# Designing a minibinder against a Death-on-curing family protein

The target is a Death-on-curing family protein from Hyphomicrobiales, possibly a single domain of it.

Target sequence: MRYVTLQEALHIHAVLFKVYGGAAGIHDRGLIAAALLRPQTGYYTDLMEEASALWESLAMNQGFVDGNKRVAFACIFLDLNGFELTAGEEETIKFICGRLESGSFTKDTLDAWLRANTAPS

Starting binder: SLLSEIAKIQKELEDFQNDPTIKFEKLLEIIFLLLRVQTIFNKNPGDEGLKEDRKIFEKQRKQFRKDLKKYFEMINQ

Computed backbone of the complex, before any changes:
């Protein structure tokens, strides 16, 4: 399992906010660090559940209100671990927006979706 | 069109590989181009006329993963 480092996450965060906008400040480093440690607790059963936990924590706690930021981060994490989305841009944005509108952008719904929409690369 | 999108992905990958000062913003562009083409393939499952285009696309996805990994190795050390 290749975990995203704090340095990598801060870099990704900074560039995503530069490109897509937002005002998230560097003072959120503690929340980013906590989100990165969540998948490493040994509590989760496999890569997909770990990825879902990370995705939920970063998206909800770091102000990733832009679907592009959420999509980009998920793609990077999966790719570094030898997996790739089989869903395209349209399908992924539709999923994210639908879960946000229903108030169900949670680890469990992300986990079910990722299992149906990823493949080993 | 699909061919124009695949050609654009190829150009962006080549630009990324040829520029040692490449910025992460270029990788973000490639991610979304790849996702856009993936939607096209998902809307046309089993289309035999797209078989060669799928083969090219799969090579592009493999090259992108190599480039992404190399980029993160570079910024870490």
């Amino acid at each position: 399992m290749r975990y995203v480092t704090l340095q990598e996450a801060l870099h990704i965060h900074a560039v995503l906010f530069k490109v897509y906008g937002g005002a998230a400040g560097i003072h959120d480093r503690g929340l980013i660090a906590a989100a990165l440690l969540r998948p490493q607790t040994g509590y989760y059963t496999d890569l997909m559940e770990e990825a879902s936990a990370l995705w939920e924590s970063l998206a909800m706690n770091q102000g990733f209100v832009d679907g592009n930021k959420r999509v980009a981060f998920a793609c990077i994490f999966l790719d570094l671990n030898g997996f790739e989305l089989t869903a395209g841009e349209e399908e992924t944005i539709k999923f994210i927006c639908g879960r946000l509108e229903s108030g169900s952008f949670t680890k469990d719904t992300l986990d079910a979706w990722l299992r149906a929409n990823t493949a080993p690369s | 069109s699909l061919l124009s999108e695949i050609a654009k992905i190829q150009k962006e990958l080549e630009d990324f590989q040829n520029d040692p000062t490449i910025k992460f913003e270029k990788l973000l562009e490639i991610i979304f181009l790849l996702l856009r083409v993936q939607t096209i393939f998902n809307k046309n499952p089993g289309d035999e006329g797209l078989k060669e285009d799928r083969k090219i696309f799969e090579k592009q996805r493999k090259q992108f993963r190599k480039d992404l990994k190399k980029y993160f190795e570079m910024i870490n050390q």

All structures and binding outcomes here are computed predictions, untested by experiment.

## Step 1: E25→F + R61→K + I75→H

Does predicted binding get worse or better when the binder carries E25→F + R61→K + I75→H?

Result: Much worse, so the starting design remains the running best. Binder E25 and R61 normally form salt bridges with target K18 and E84, while I75 rests against target H11. Phenylalanine cannot pair with a charge, which may matter, but the variant has no reliable placement to inspect.

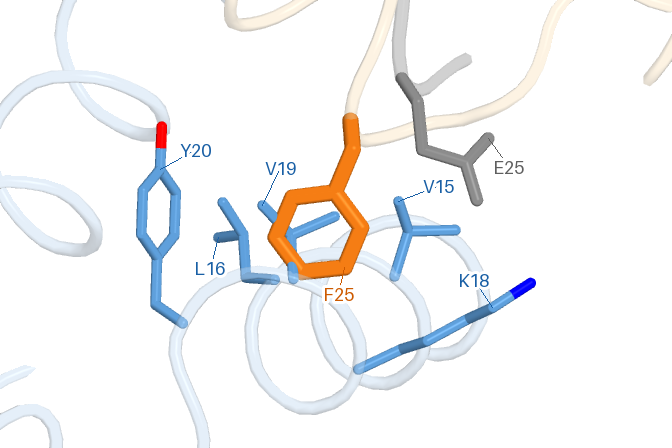
E25→F, overlaid on the earlier pose near target V15, K18 and V19, with the old side chain gray, the new one orange and target residues blue. The close-ups each come from a single predicted structure, whose polar contacts are dashed; the text follows the consensus of the predictions, so the two can differ.

## Step 2: E58→R + K69→H + I75→L

What is the predicted binding consequence of E58→R + K69→H + I75→L?

Result: Enhanced binding, and all three edits are kept. On the binder's third helix, K69 only grazes target L80, whereas H69 packs against it and hydrogen-bonds to its backbone. L75 gives up a backbone hydrogen bond to target Q7 but lies against both E8 and H11. R58 makes no lasting contact yet. Closer packing may explain the gain.

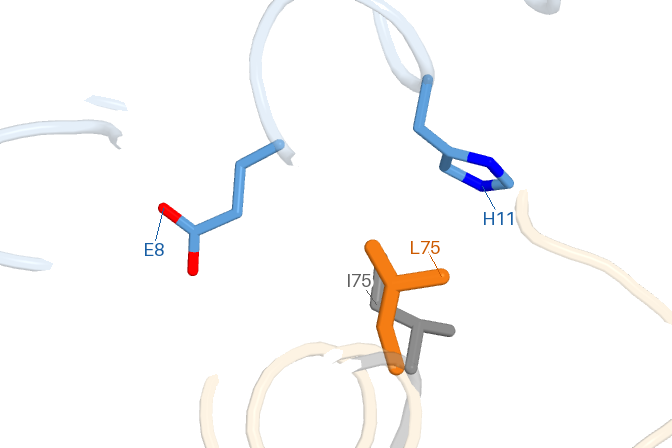
I75→L beside target E8 and H11.

## Step 3: F32→Y + N42→R + R61→F

Is F32→Y + N42→R + R61→F predicted to bind worse than the running best?

Result: Yes, far worse. On the binder's second helix, F32 nestles among target Y20, N68, V71, A72 and E89, where an added hydroxyl may not fit. The other edits replace N42, which hydrogen-bonds to target T86 and E91, and remove R61's charge. With no dependable pose, the cause stays open.

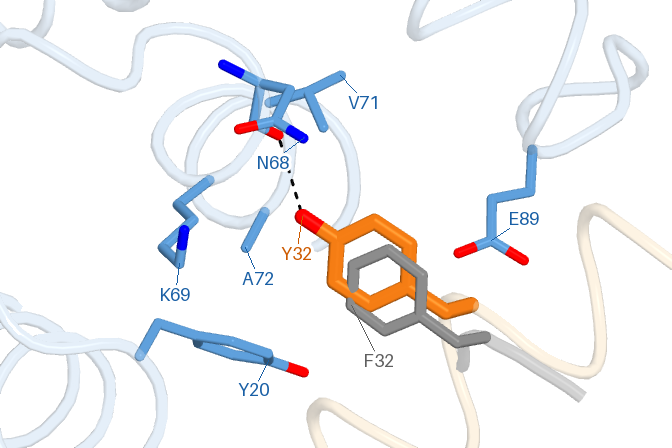
F32→Y among target Y20, N68, V71, A72 and E89.

## Step 4: F24→E + F32→N + R65→E

Does binding get worse or better with F24→E + F32→N + R65→E?

Result: Much worse, most likely, and the complex cannot be modelled confidently. Binder F24 covers target I12, V15 and I76, so both lost rings probably leave greasy surface poorly covered. R65→E also puts an acid near target D79.

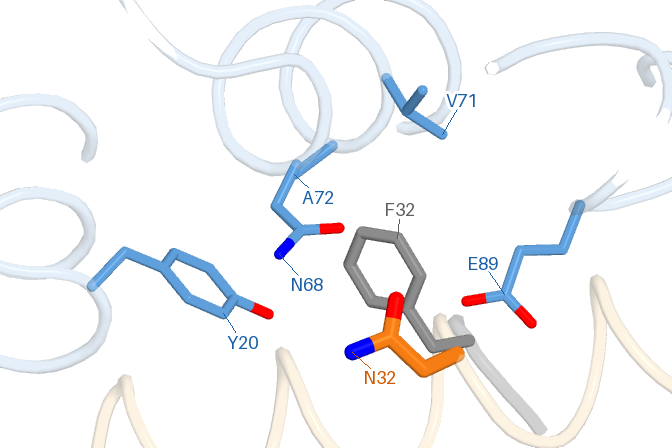
F32→N, overlaid on the earlier pose near target Y20, V71 and A72.

## Step 5: F24→N + L68→Q + N76→P

What does F24→N + L68→Q + N76→P do to predicted binding?

Result: It reduces it. Binder N24 touches target H11 and V15 but leaves I12 and I76, and binder Q68 loses target L80. Proline, which disrupts helices, gives up binder N76's hydrogen bond to target E8. The two amides seem poor substitutes for hydrophobic side chains.

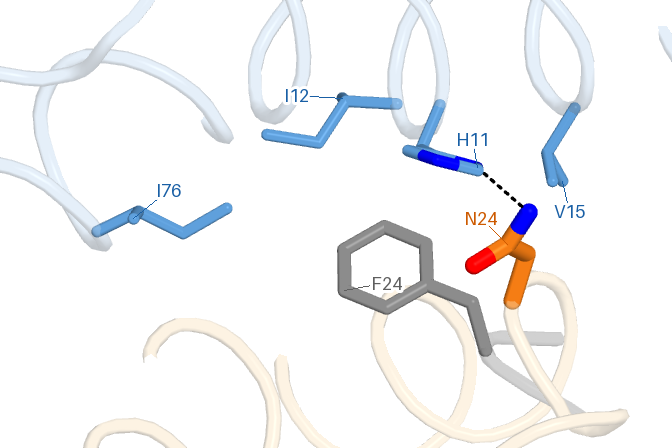
F24→N near target H11, I12, V15 and I76.

## Step 6: F24→H + R36→E + L68→R

Is F24→H + R36→E + L68→R expected to bind worse than the running best?

Result: Yes, by a wide margin, with no trustworthy pose. Binder R36 pairs with target E89, which glutamate would repel. Binder positions 24 and 68 again become polar against hydrophobic partners. Any of these could contribute.

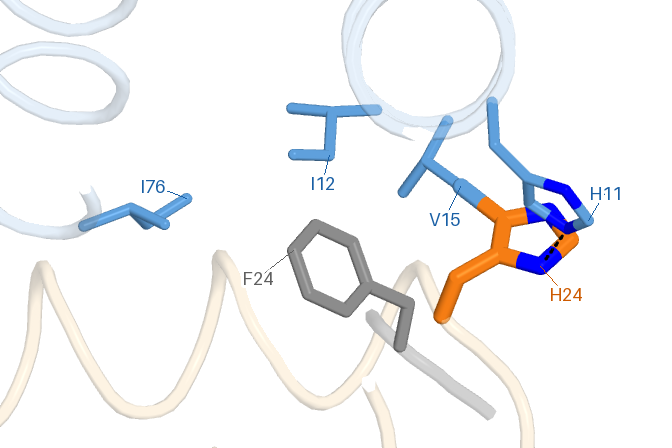
F24→H near target I12, V15 and I76.

## Step 7: R36→E + R61→L + R65→H

Does predicted binding weaken or strengthen with R36→E + R61→L + R65→H?

Result: It weakens sharply. These binder arginines face target E89, E84 and D79, and R65 also hydrogen-bonds to the target's terminal S121. Stripping positive charge from opposite an acidic surface is a plausible cause, though no confident structure emerges.

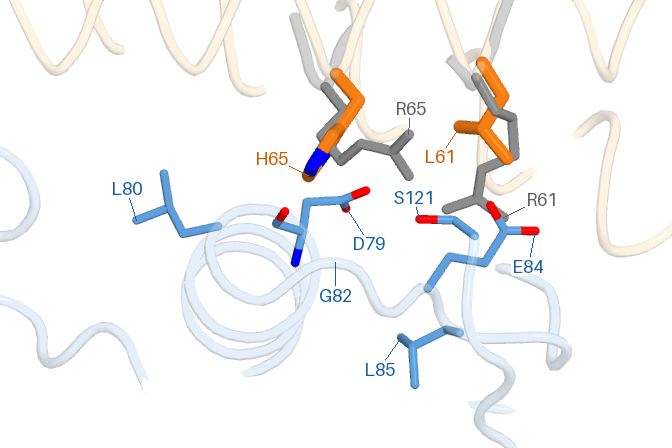
R65→H and R61→L, overlaid on the earlier pose near target D79, E84 and S121.

## Step 8: Q17→E + F24→L + T39→D

What is the expected effect of Q17→E + F24→L + T39→D on binding?

Result: Enhanced binding, and this becomes the running best. Binder L24 loses target I76 but still covers I12 and V15, so a ring is not essential. D39 retains threonine's hydrogen bonds to the backbone of target E89 and E90 and adds packing on G88. However, it loses the hydrogen bond to E91 and sits near like charges. E17 makes no stable contact, and the contacts do not clearly explain the gain.

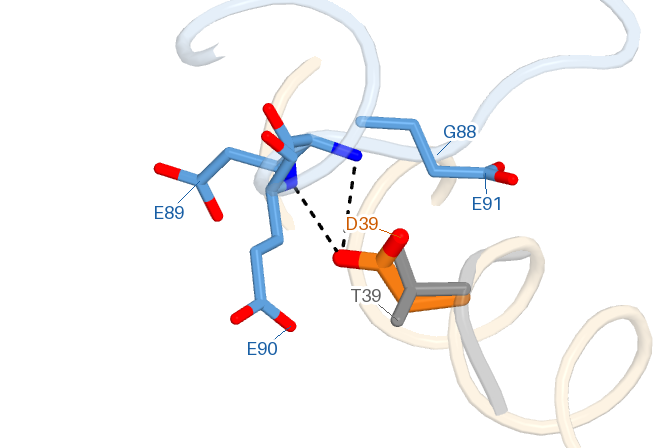
T39→D beside target G88, E89, E90 and E91.

## Step 9: L28→I + N42→Y + F72→M

Is L28→I + N42→Y + F72→M predicted to bind worse than the running best?

Result: No, it is about equivalent, and is not kept. Binder I28 adds target Y20 to its contact with L16. Y42 trades hydrogen bonds to target T86 and E91 for one to E84. Binder M72 holds target E8, I12 and L80 but loses I76. Gains and losses may cancel.

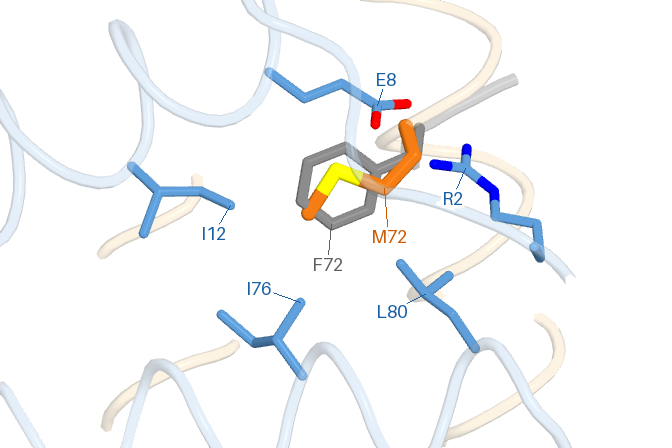
F72→M among target E8, I12, I76 and L80.

## Step 10: E25→V + L68→A + N76→I

Does binding get worse or better with E25→V + L68→A + N76→I?

Result: Far worse, most likely. Binder V25 keeps target V19 but loses V15 and the K18 salt bridge. Alanine at binder 68 scarcely reaches the patch that leucine covers, target I76, D79 and L80. Isoleucine at binder 76 cannot hydrogen-bond to target E8. All three losses may count.

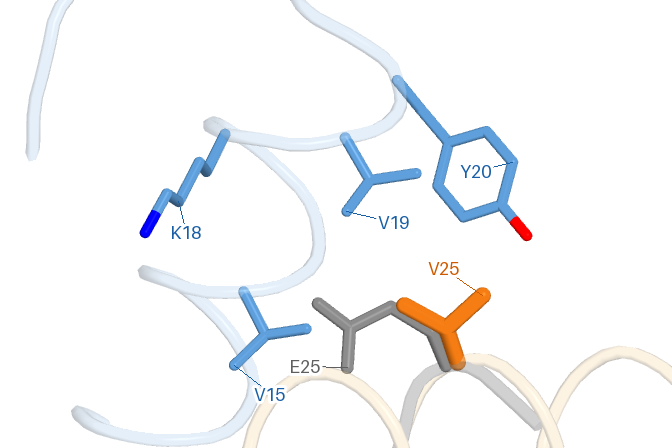
E25→V near target V15, K18 and V19.

## Step 11: L35→Q + Q38→M + R58→Q

What is the predicted binding consequence of L35→Q + Q38→M + R58→Q?

Result: Greatly reduced binding. Binder Q35 keeps leucine's contacts, including the backbone hydrogen bond to target E89, and adds one to A87, but it places a polar group against target C75. M38 loses target A87. The salt bridge that binder R58 now makes with target E84 disappears, as does R36's with E89. Lost charge pairing may outweigh the new bond.

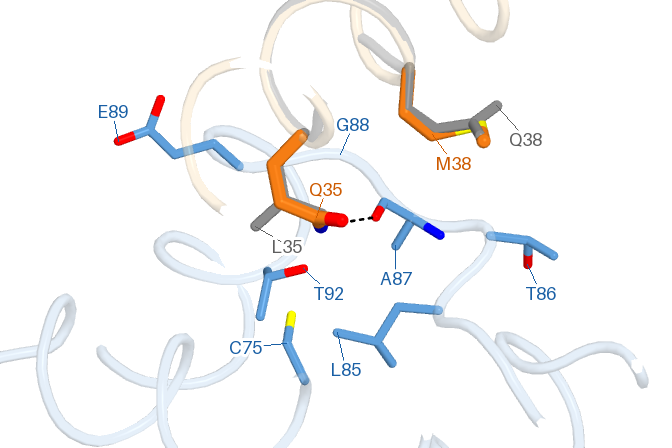
L35→Q and Q38→M near target C75, T86, G88 and E89.

## Step 12: I31→V + K43→R + Y71→F

Is I31→V + K43→R + Y71→F modelled to bind worse than the running best?

Result: Yes, much worse, conservative though the edits look. Binder V31 still touches target C75, and R43 still pairs with target E90. Without its hydroxyl, binder F71 loses both the hydrogen bond and the packing with target H11. That makes it the leading suspect, though it is not tested alone.

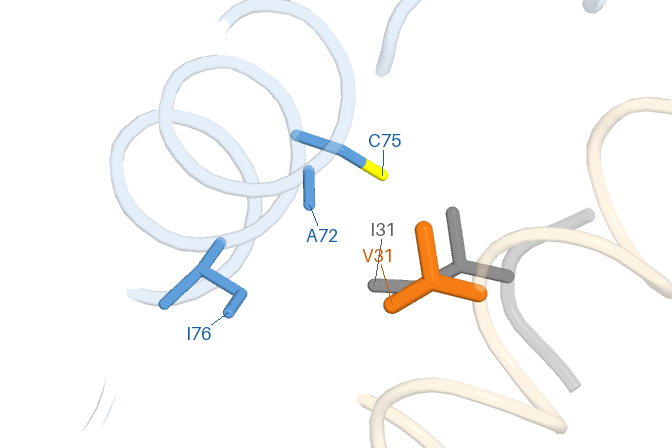
I31→V near target A72, C75 and I76.

## Step 13: S4→A + K23→Y + L28→I

Does binding get worse or better with S4→A + K23→Y + L28→I?

Result: Better, most likely, and all three edits carry forward. Binder I28 again reaches target Y20 as well as L16, and nearby binder T21 gains a hydrogen bond to target H11. A4 and Y23 make no persistent contact. The extra packing may help, but the same edit brings no net gain in step 9, so it cannot take sole credit.

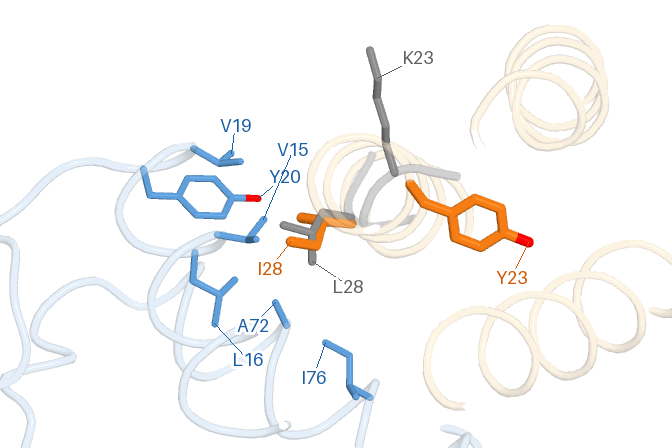
L28→I and K23→Y, with target L16, V19 and Y20.

## Step 14: N18→D + E48→P + Q60→H

What does N18→D + E48→P + Q60→H do to predicted binding?

Result: It leaves it essentially unaltered, and the running best stands. Binder position 18 lies in a loop, and 48 and 60 in the third helix. None engages the target before or after, which probably explains the tolerance.

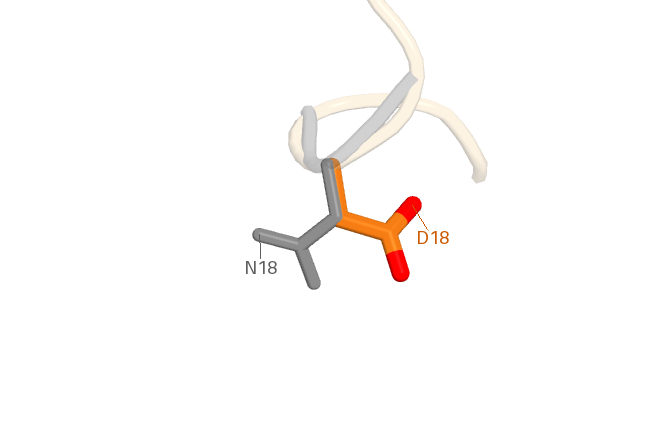
N18→D, with no target residue close enough to draw.

## Step 15: E14→K + N18→D + F41→L

Is E14→K + N18→D + F41→L expected to bind worse than the running best?

Result: No, it is about equivalent, and is set aside. Even the charge reversal on the binder's first helix appears harmless, presumably because none of these positions holds the target.

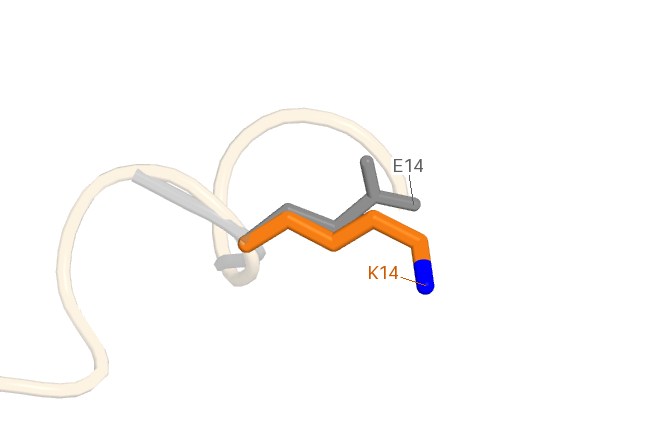
E14→K, with no target residue nearby.

## Step 16: E29→A + F57→H + K70→R

Does binding get worse or better with E29→A + F57→H + K70→R?

Result: Most likely neither, so nothing is adopted. The edited residues make no regular target contact. Binder R61 loses its salt bridges to target D79 and E84 while gaining a hydrogen bond to the L85 backbone, suggesting some freedom in how it sits.

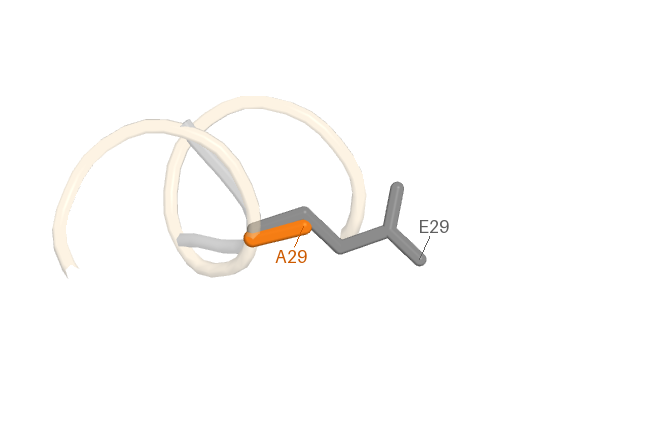
E29→A, with no target residue in range.

## Step 17: F41→L + K51→A + K59→E

What is the predicted binding consequence of F41→L + K51→A + K59→E?

Result: Little change, and the running best stays. These binder positions are off the interface. Compared with step 7, this suggests that positive charge matters chiefly where it faces the target.

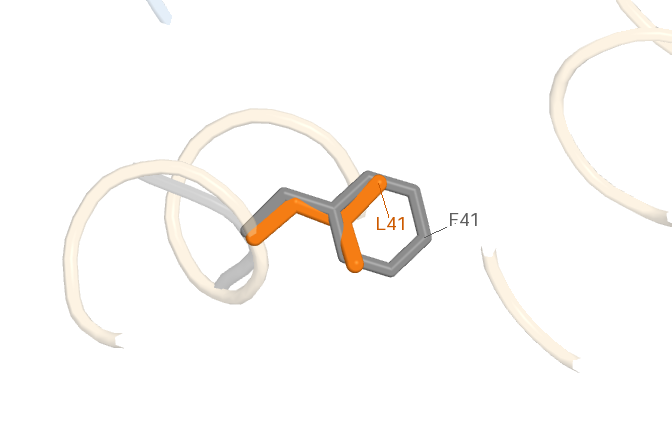
F41→L, with no target residue close by.

## Step 18: L24→E + R65→K + Y71→H

Is L24→E + R65→K + Y71→H predicted to bind worse than the running best?

Result: Yes, far worse. Binder E24 leaves target I12 for H11 and brings a charge against V15. K65 still hydrogen-bonds to target S121, but no longer to its backbone. Binder H71 keeps the hydrogen bond to target H11 yet loses its packing on H11 and I12. Uncovering I12 may be costly.

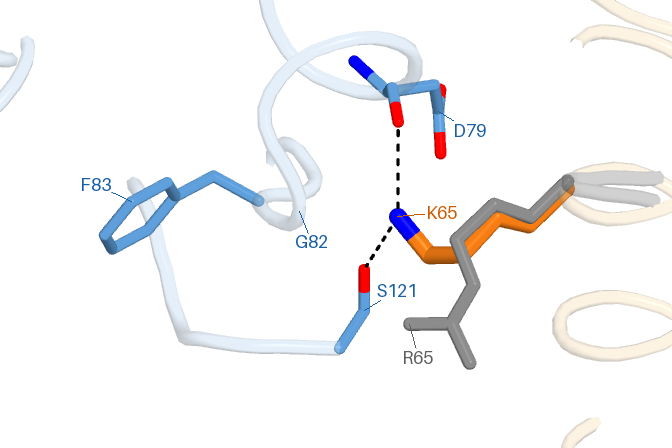
R65→K near target D79 and S121.

## Step 19: E25→V + N42→A + L68→R

Does binding get worse or better with E25→V + N42→A + L68→R?

Result: Much worse, most likely, so the edits are dropped. Binder V25 again forfeits target K18, and A42 loses the hydrogen bonds to target T86 and E91. Binder R68 gains a hydrogen bond to the backbone of target D79 but leaves I76. The new bond seems insufficient compensation.

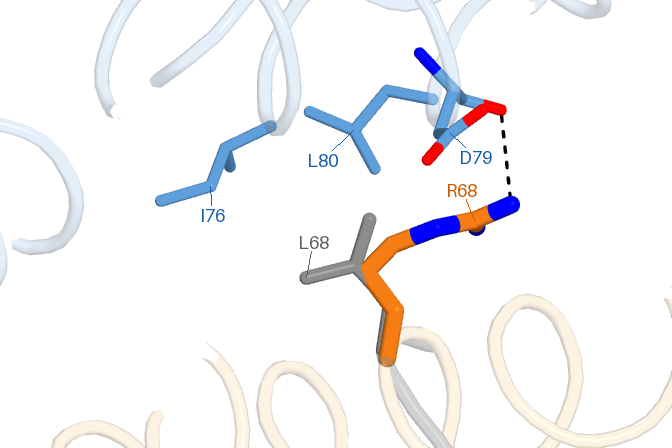
L68→R near target I76, D79 and L80.

## The overall best design

The design from step 13, which also carries the edits of steps 2 and 8, is predicted to bind far better than the start, with a confidently modelled interface.

Final binder: SLLAEIAKIQKELEDFENDPTIYLEKLIEIIFLLLRVQDIFNKNPGDEGLKEDRKIFRKQRKQFRKDLHKYFEMLNQ

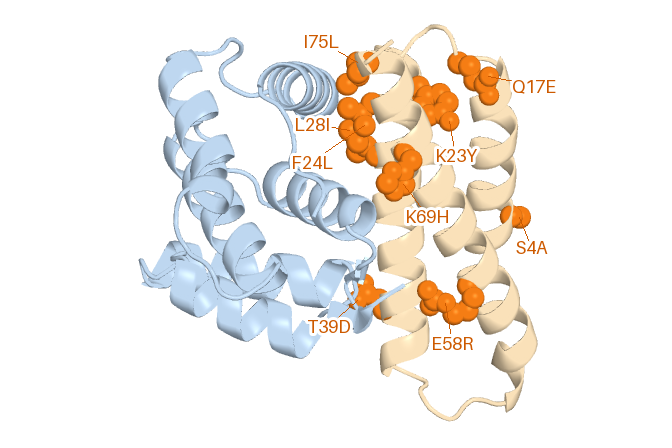
The final complex, with the target pale blue, the binder pale orange and side chains that differ from the start as orange spheres.

## What does this target want from a binder?

Because the edits come in groups, each preference is an inference. The predictions favor a hydrophobic core on the binder's second and third helices. Leucine or phenylalanine at 24 covers target I12 and V15, I28 meets target L16 and Y20, and F32 sits against target V71 and A72. Binder I31 and L35 cover target C75, while binder L68 and F72 cover target I76 and L80.

Around this core, they favor matched polar partners. Binder E25 pairs with target K18, and binder R36, K43, R58 and R61 meet target E89, E90, E84 and D79. Binder D39 and N42 hydrogen-bond to the target backbone between T86 and E90, and binder R65 to target S121. Binder Y71, L75 and N76 engage target H11 and E8, and binder H69 rests on target L80.

The predictions argue against polar or charged residues at binder 24, 32, 35 and 68, alanine at 68, removing the charges that face the target, and replacing Y71 with phenylalanine or histidine. Positions away from the interface appear to leave much more freedom.